# Designing a minibinder for a Carnobacterium helix-turn-helix protein

The target is a helix-turn-helix family protein from Carnobacterium.

Target sequence: MTNQLNENDQMVLSLAGNLKRLRKANKLSLEGLADQTGVSKLTINKIEQGKTNPTIGVLWKIANGLGVTLMELLESEEVVLLRGDENFTIFSDDNQWALAPLVTNLNKSETFRARLAPTSMYTPESHPNGSKEVITVLEGELTLIVGGTTYLLKKSDTIRFAANLPHVYQNNSDQPVELHLTMTSDY

Starting binder: MSKKIEYVIVRITLGEAIKLLKKRLREAKDPEDKRIELEFAKIVNGAQHISPNLDRVLRLKIPKRR

Predicted complex (target, then binder):
């Protein structure tokens, strides 16, 4: 059973530490961050001291002003455990490609569990220059086309590629393919 | 154990999903609802990260409000 006070206390402490770290990483004073986010210097200071549990609207302003996600602002730096339940929440329009966001990593990377249905394909749009994608096949086989070159990936295979290149995921088999997928920006 | 979040699957563009998230974030005043809206934010952020085209049609599991 989750204790409401314990959850709020953990979030407040994680937020306080993350906000201070992100502000210093961007070389911002309290006033500089206030100007950049539209959140008062007083409120930012109270957050960094762990003295307030801000509204989600305030958190959204801070995240936008820092160019980070709400999860980067709020996730524990130390440990995040996700159980292996089926948590697919993002689907292509034809339902053949499914994604479950897992964890946010430092430097604007995000890890997903992905599934591609049998005898199907998905063509993502190319990502900005400097984006990298890493795929590990967990089950089944993936045919990946990147920049016109075809790669067949089997269970346990890993590929990294520049995600700004045109690419297509194909499953030419009668079994679903399951993947870990990490998208990162590293330029 | 965490409170169960209920979902509905919605055919929606990424741009529409972002607009809906912003509206729900402005309207969320109850600390109990904060967890629900953060889960929605995780889903929208993941969709934006993997498919940044605002006009791309997706199906998203959207957490229901209480």
């Amino acid at each position: 059973m989750t204790n409401q006070l314990n959850e709020n206390d953990q979030m407040v402490l994680s937020l306080a530490g993350n906000l201070k770290r992100l502000r210093k990483a961007n070389k911002l004073s309290l006033e500089g961050l206030a100007d950049q986010t539209g959140v008062s210097k007083l409120t930012i200071n109270k957050i960094e001291q762990g003295k307030t549990n801000p509204t989600i609207g305030v958190l959204w302003k801070i995240a936008n002003g820092l160019g980070v996600t709400l999860m980067e602002l709020l996730e524990s730096e130390e440990v995040v455990l996700l159980r292996g339940d089926e948590n697919f929440t993002i689907f292509s329009d034809d339902n053949q490609w499914a994604l479950a966001p897992l964890v946010t990593n430092l430097n604007k990377s995000e890890t997903f569990r992905a599934r591609l249905a049998p005898t199907s394909m998905y063509t993502p749009e190319s990502h900005p220059n400097g984006s990298k994608e890493v795929i590990t096949v967990l089950e089944g086989e993936l045919t990946l086309i990147v920049g016109g070159t075809t790669y067949l990936l089997k269970k346990s295979d890993t590929i990294r590629f520049a995600a700004n290149l045109p690419h297509v995921y194909q499953n030419n088999s009668d079994q679903p393919v399951e993947l870990h997928l990490t998208m990162t920006s590293d330029y | 154990m965490s409170k169960k979040i209920e979902y509905v699957i919605v055919r929606i563009t990424l741009g529409e999903a972002i607009k809906l998230l912003k509206k729900r974030l402005r309207e969320a005043k109850d600390p109990e609802d904060k967890r629900i809206e953060l889960e929605f934010a995780k889903i929208v952020n993941g969709a934006q990260h993997i498919s940044p085209n605002l006009d791309r049609v997706l199906r998203l599991k959207i957490p229901k409000r209480r």

Every structure and outcome here reflects a computed prediction of the interface, not a laboratory measurement.

1. L25→Y in the binder's first helix and R59→I in its second strand give a poorer predicted binder than the starting design. L25 rests against target I56 and W60, whereas the larger, polar tyrosine keeps I56 but trades W60 for T55 and a hydrogen bond to target N53. Nearby, binder K34 loses its contacts with target N53, P54 and I56. I59 preserves the backbone pairing with target F91 but cannot form arginine's salt bridge to D93. Either mutation could be responsible.

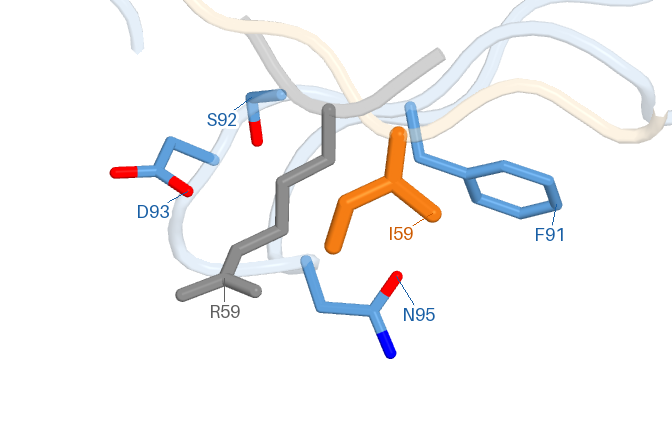
R59→I beside target F91, D93 and N95, with the old side chain in gray, the new one in orange and target residues in blue. Dashes in these pictures mark polar contacts in a single prediction; the discussion ignores those that don't recur across predictions.

2. With L25→E and, in the second strand, L60→I, predicted affinity falls. The glutamate hydrogen-bonds to target T55 and the backbone of G57 but leaves W60, as does binder K22. I60 gives up leucine's packing against target I90 and only grazes T89. The new polar bonds may be poor compensation for lost hydrophobic contact, though the two mutations cannot be separated.

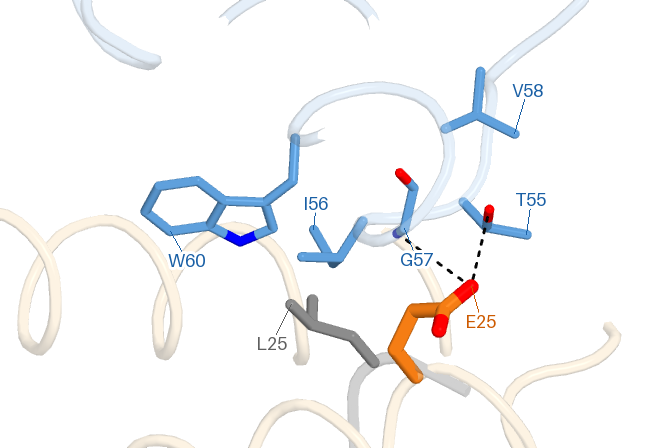
L25→E with target T55, I56, G57 and W60.

3. N45→S, in the second helix, leaves the ranking essentially unchanged. Asparagine lies against target T69 and hydrogen-bonds to E110, while the shorter serine only brushes T69. Binder K34 also loses its hydrogen bonds to target N53 and P54, so none of these bonds appears indispensable. The starting design remains the best so far.

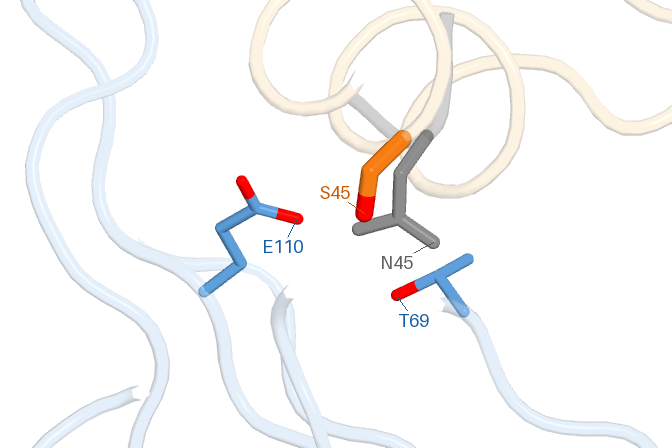
N45→S with target T69 and E110.

4. K61→L, in the second strand, is predicted to destabilize the complex severely. K61 pairs its backbone with target T89 and lies across T89 and F91; with leucine, the binder can no longer be placed reliably. Leucine could in principle make the same backbone bond, which suggests that the side chain matters. Lysine can cover a strand's surface with its long carbon chain while keeping its charged tip in water.

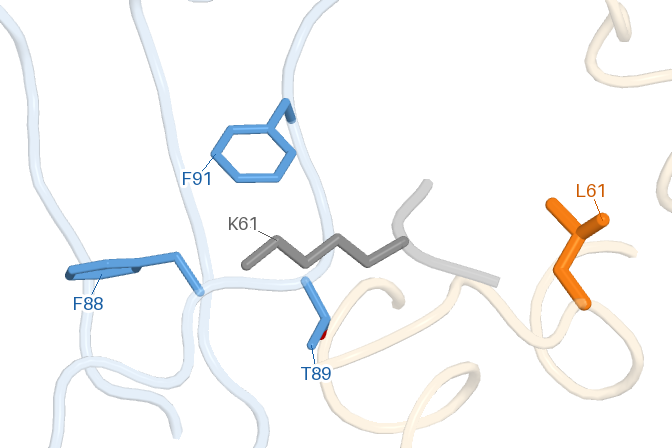
K61→L laid onto the earlier design's pose, with target F88, T89 and F91.

5. The design carrying L38→M and K42→G, both in the second helix, ranks worse. Methionine retains target L70 and L74 but misses I56. Glycine forfeits lysine's packing against target M71 and P101 and its hydrogen bond to the L102 backbone, and it also tends to weaken helices. Removing that side chain is a plausible cost, but the methionine may contribute.

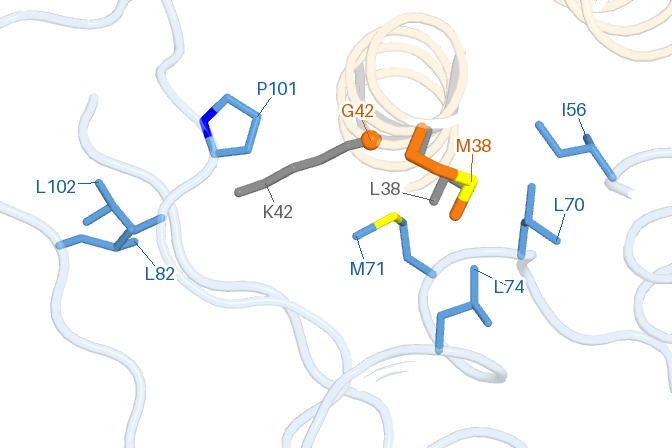
L38→M and K42→G with target I56, L70, M71, L74, P101 and L102.

6. Predicted affinity drops with R11→H in the first strand. Arginine forms a salt bridge with target D93, which the shorter, mostly neutral histidine scarcely reaches. Binder R59 loses its own salt bridge to D93 as well. This aspartate seems to favor long, positively charged partners.

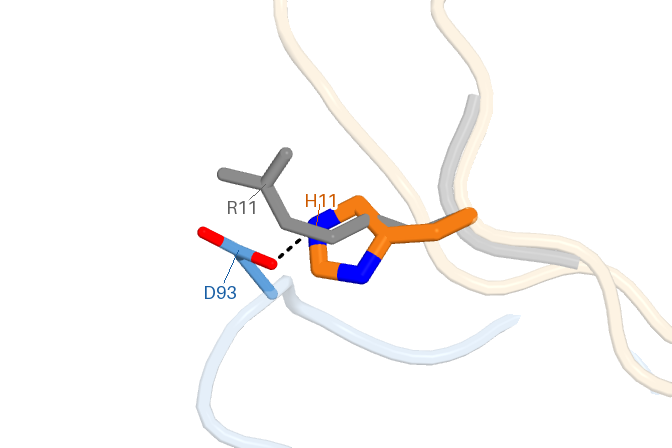
R11→H with target D93.

7. K34→L, in the second helix, makes a much poorer predicted binder. Lysine hydrogen-bonds to target N53 and the P54 backbone while packing against I56, and the leucine variant has no dependable binding pose. Design 3 tolerates losing those hydrogen bonds, so they are unlikely to be the whole explanation. Lysine's length, flexibility or charge may also be needed beside this target loop.

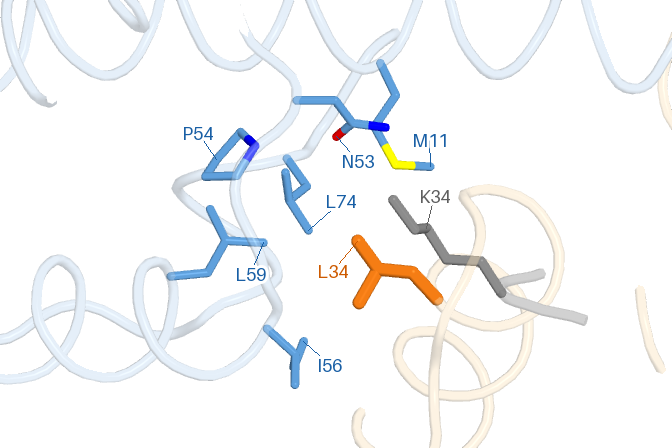
K34→L with target N53, P54 and I56.

8. L25→I ranks better and becomes the best design so far. Isoleucine packs against target I56 and W60 just as leucine does, so the contacts do not explain the gain. Its different branching may fit the surface more closely, and unlike the tyrosine and glutamate tried here, it stays on W60. Subsequent designs carry I25.

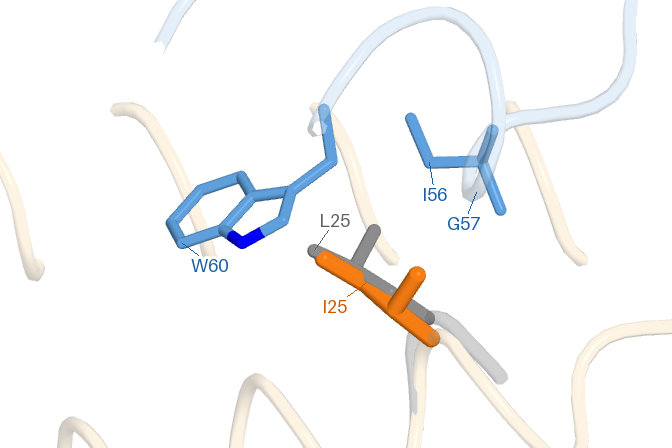
L25→I with target I56, G57 and W60.

9. Predicted affinity holds about level with S51→L, in the loop after the second helix. Serine hydrogen-bonds to target E125, whereas leucine makes only glancing contact with Y122 and H127. The bond may be dispensable because binder N53 and R56 also engage E125. The mutation is not retained.

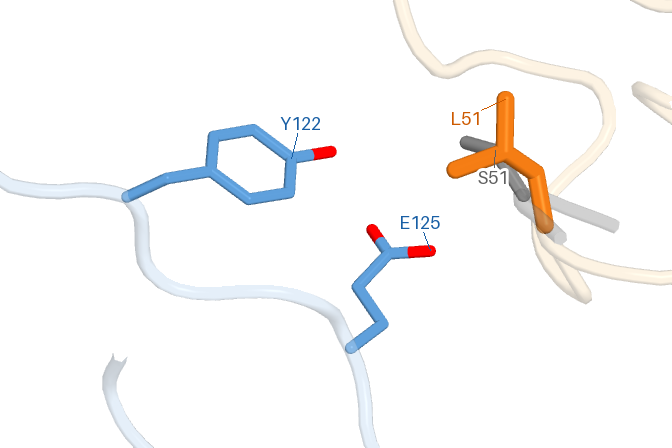
S51→L with target Y122 and E125.

10. H49→N in the second helix and V57→R in the second strand make no appreciable difference to the ranking. Histidine packs against target E110 and M183 and hydrogen-bonds to S185; asparagine instead bonds to E110 and, through its backbone, to H127. R57 lies against target D93 as valine does, without adding a salt bridge. Both positions may be tolerant, or the effects may cancel. Design 8 is still the best so far.

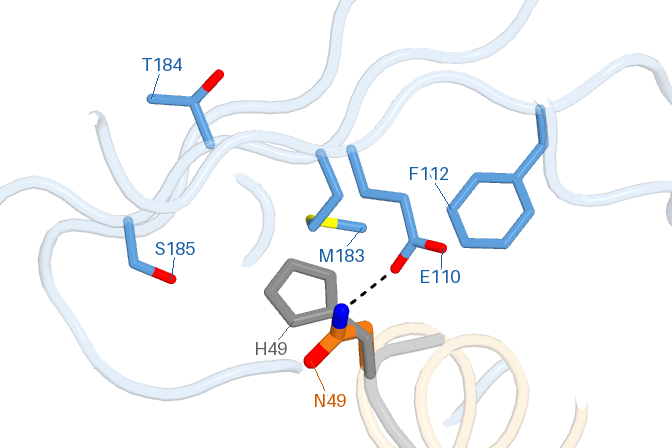
H49→N with target E110, F112, M183 and S185.

11. L38→E is predicted to destabilize the complex greatly. From the second helix, leucine sits among target I56, L70, M71 and L74. Glutamate leaves this entire hydrophobic patch and touches only target M11, while binder K22, K34 and K42 also lose packing. The likely reason is that a carboxylate is costly to take out of water when nonpolar neighbors offer nothing to balance its charge.

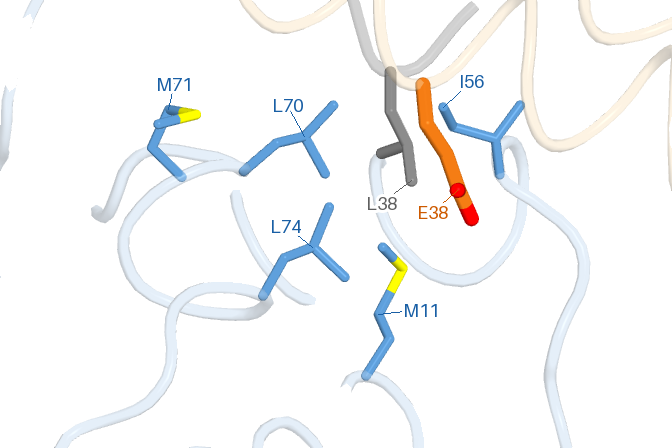
L38→E with target M11, I56, L70, M71 and L74.

12. Combining P52→A in the loop with R59→Q gives a far poorer predicted binder. Proline packs against target E125 and H127, while alanine hardly meets E125. Glutamine keeps the hydrogen bonds to the backbones of target F91 and D93 but, being neutral, loses the D93 salt bridge. Binder K42 and N45 shed contacts too. The lost bridge echoes designs 1 and 6, although the alanine's share is unknown.

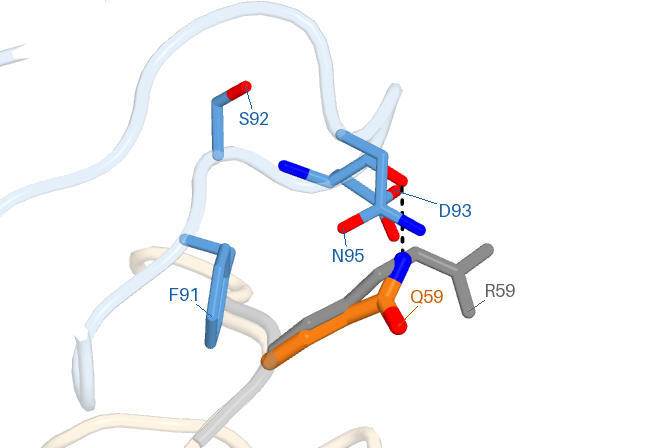
R59→Q with target F91, S92, D93 and N95.

13. Predicted affinity falls sharply with K42→Y and S51→N. Beforehand, K42 touches target P101 and bonds to the L102 backbone, and S51 bonds to E125; afterward, no credible pose emerges. Since position 51 accepts leucine, suspicion falls on the tyrosine, whose rigid ring may not fit where a flexible lysine does. Neither mutation is tested alone.

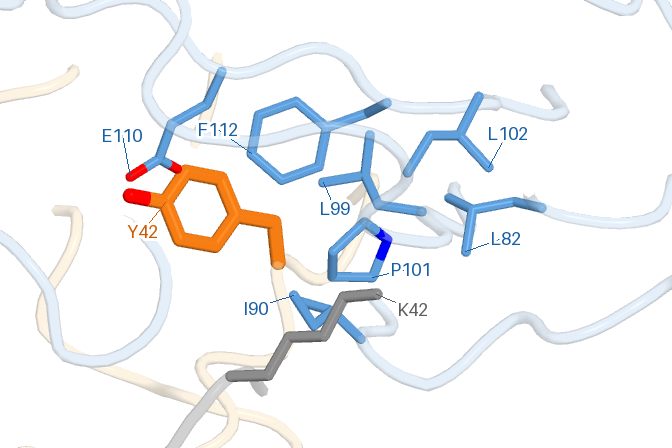
K42→Y laid onto the earlier design's pose, with target L99, P101, L102 and E110.

14. P52→G in the loop and L58→F in the second strand yield a better predicted binder, and both join I25 in the best design so far. Glycine gives up most of proline's contact with target E125 and H127. Phenylalanine packs against target I90, where leucine only skims F91. Binder P31 gains contact with target N53, P54 and T55, while binder L38 leaves I56 and K42 leaves P101 and L102. Added hydrophobic packing, a more flexible loop or both may account for the gain.

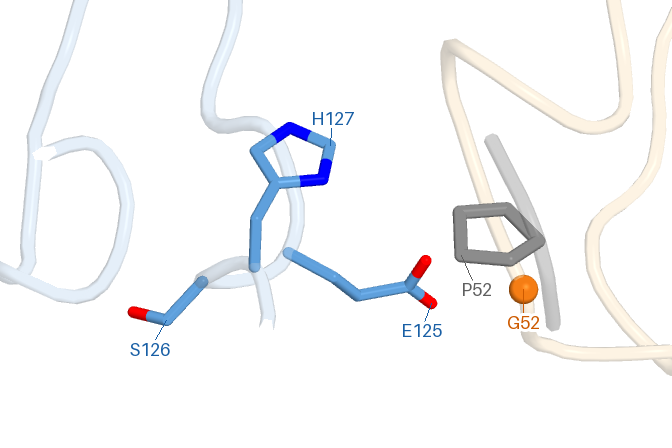
P52→G with target E125, S126 and H127.

15. With K34→Y and K61→Y, the design ranks far worse. The binder shifts, and neither tyrosine holds a stable contact. Gone are K34's interactions with target N53, P54 and I56, K61's with target T89 and F91, and the packing of binder P31. The mutations are not separated, but the result agrees with designs 4 and 7, in which replacing either lysine is costly.

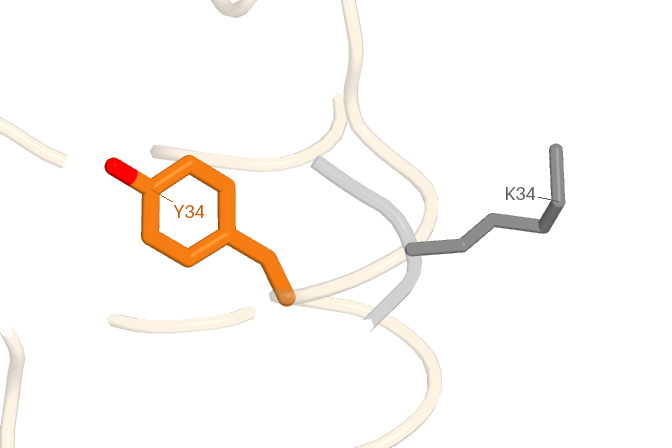
K34→Y with the old binder laid onto the new pose, where no target residue is close enough to be drawn.

Design 14 is the best overall. With L25→I, P52→G and L58→F, it ranks far better than the starting design, and its interface is predicted with confidence.

Final binder: MSKKIEYVIVRITLGEAIKLLKKRIREAKDPEDKRIELEFAKIVNGAQHISGNLDRVFRLKIPKRR

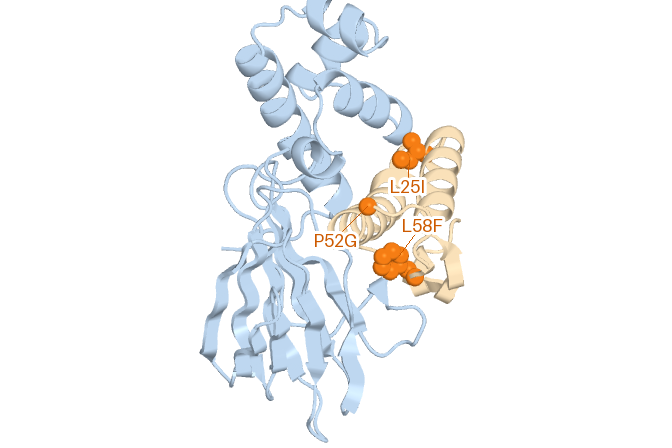
The whole final complex, with the target in pale blue, the binder in pale orange and side chains that differ from the start as orange spheres.

Against this target's helices, the predictions favor aliphatic side chains: isoleucine at binder position 25 for target I56 and W60, and leucine at 38 for target L70, M71 and L74. Along the target's strand, they favor backbone pairing of binder 59 and 61 with target F91 and T89, and hydrophobic cover for target I90 from binder L60 and F58. The support for F58 is shared with glycine at 52.

They also favor long, basic side chains: arginines at binder 11 and 59 for target D93, lysine at 34 beside target N53 and P54, and lysine at 61 across target T89 and F91. Lysine at 42, which in the final model meets target M71 and E75, is probably worth keeping. Binder positions 45 and 51, and perhaps 49 and 57, allow some variation. The predictions argue most clearly against an acidic residue at 38, leucine or tyrosine in place of K34 or K61, and the loss of salt bridges to target D93.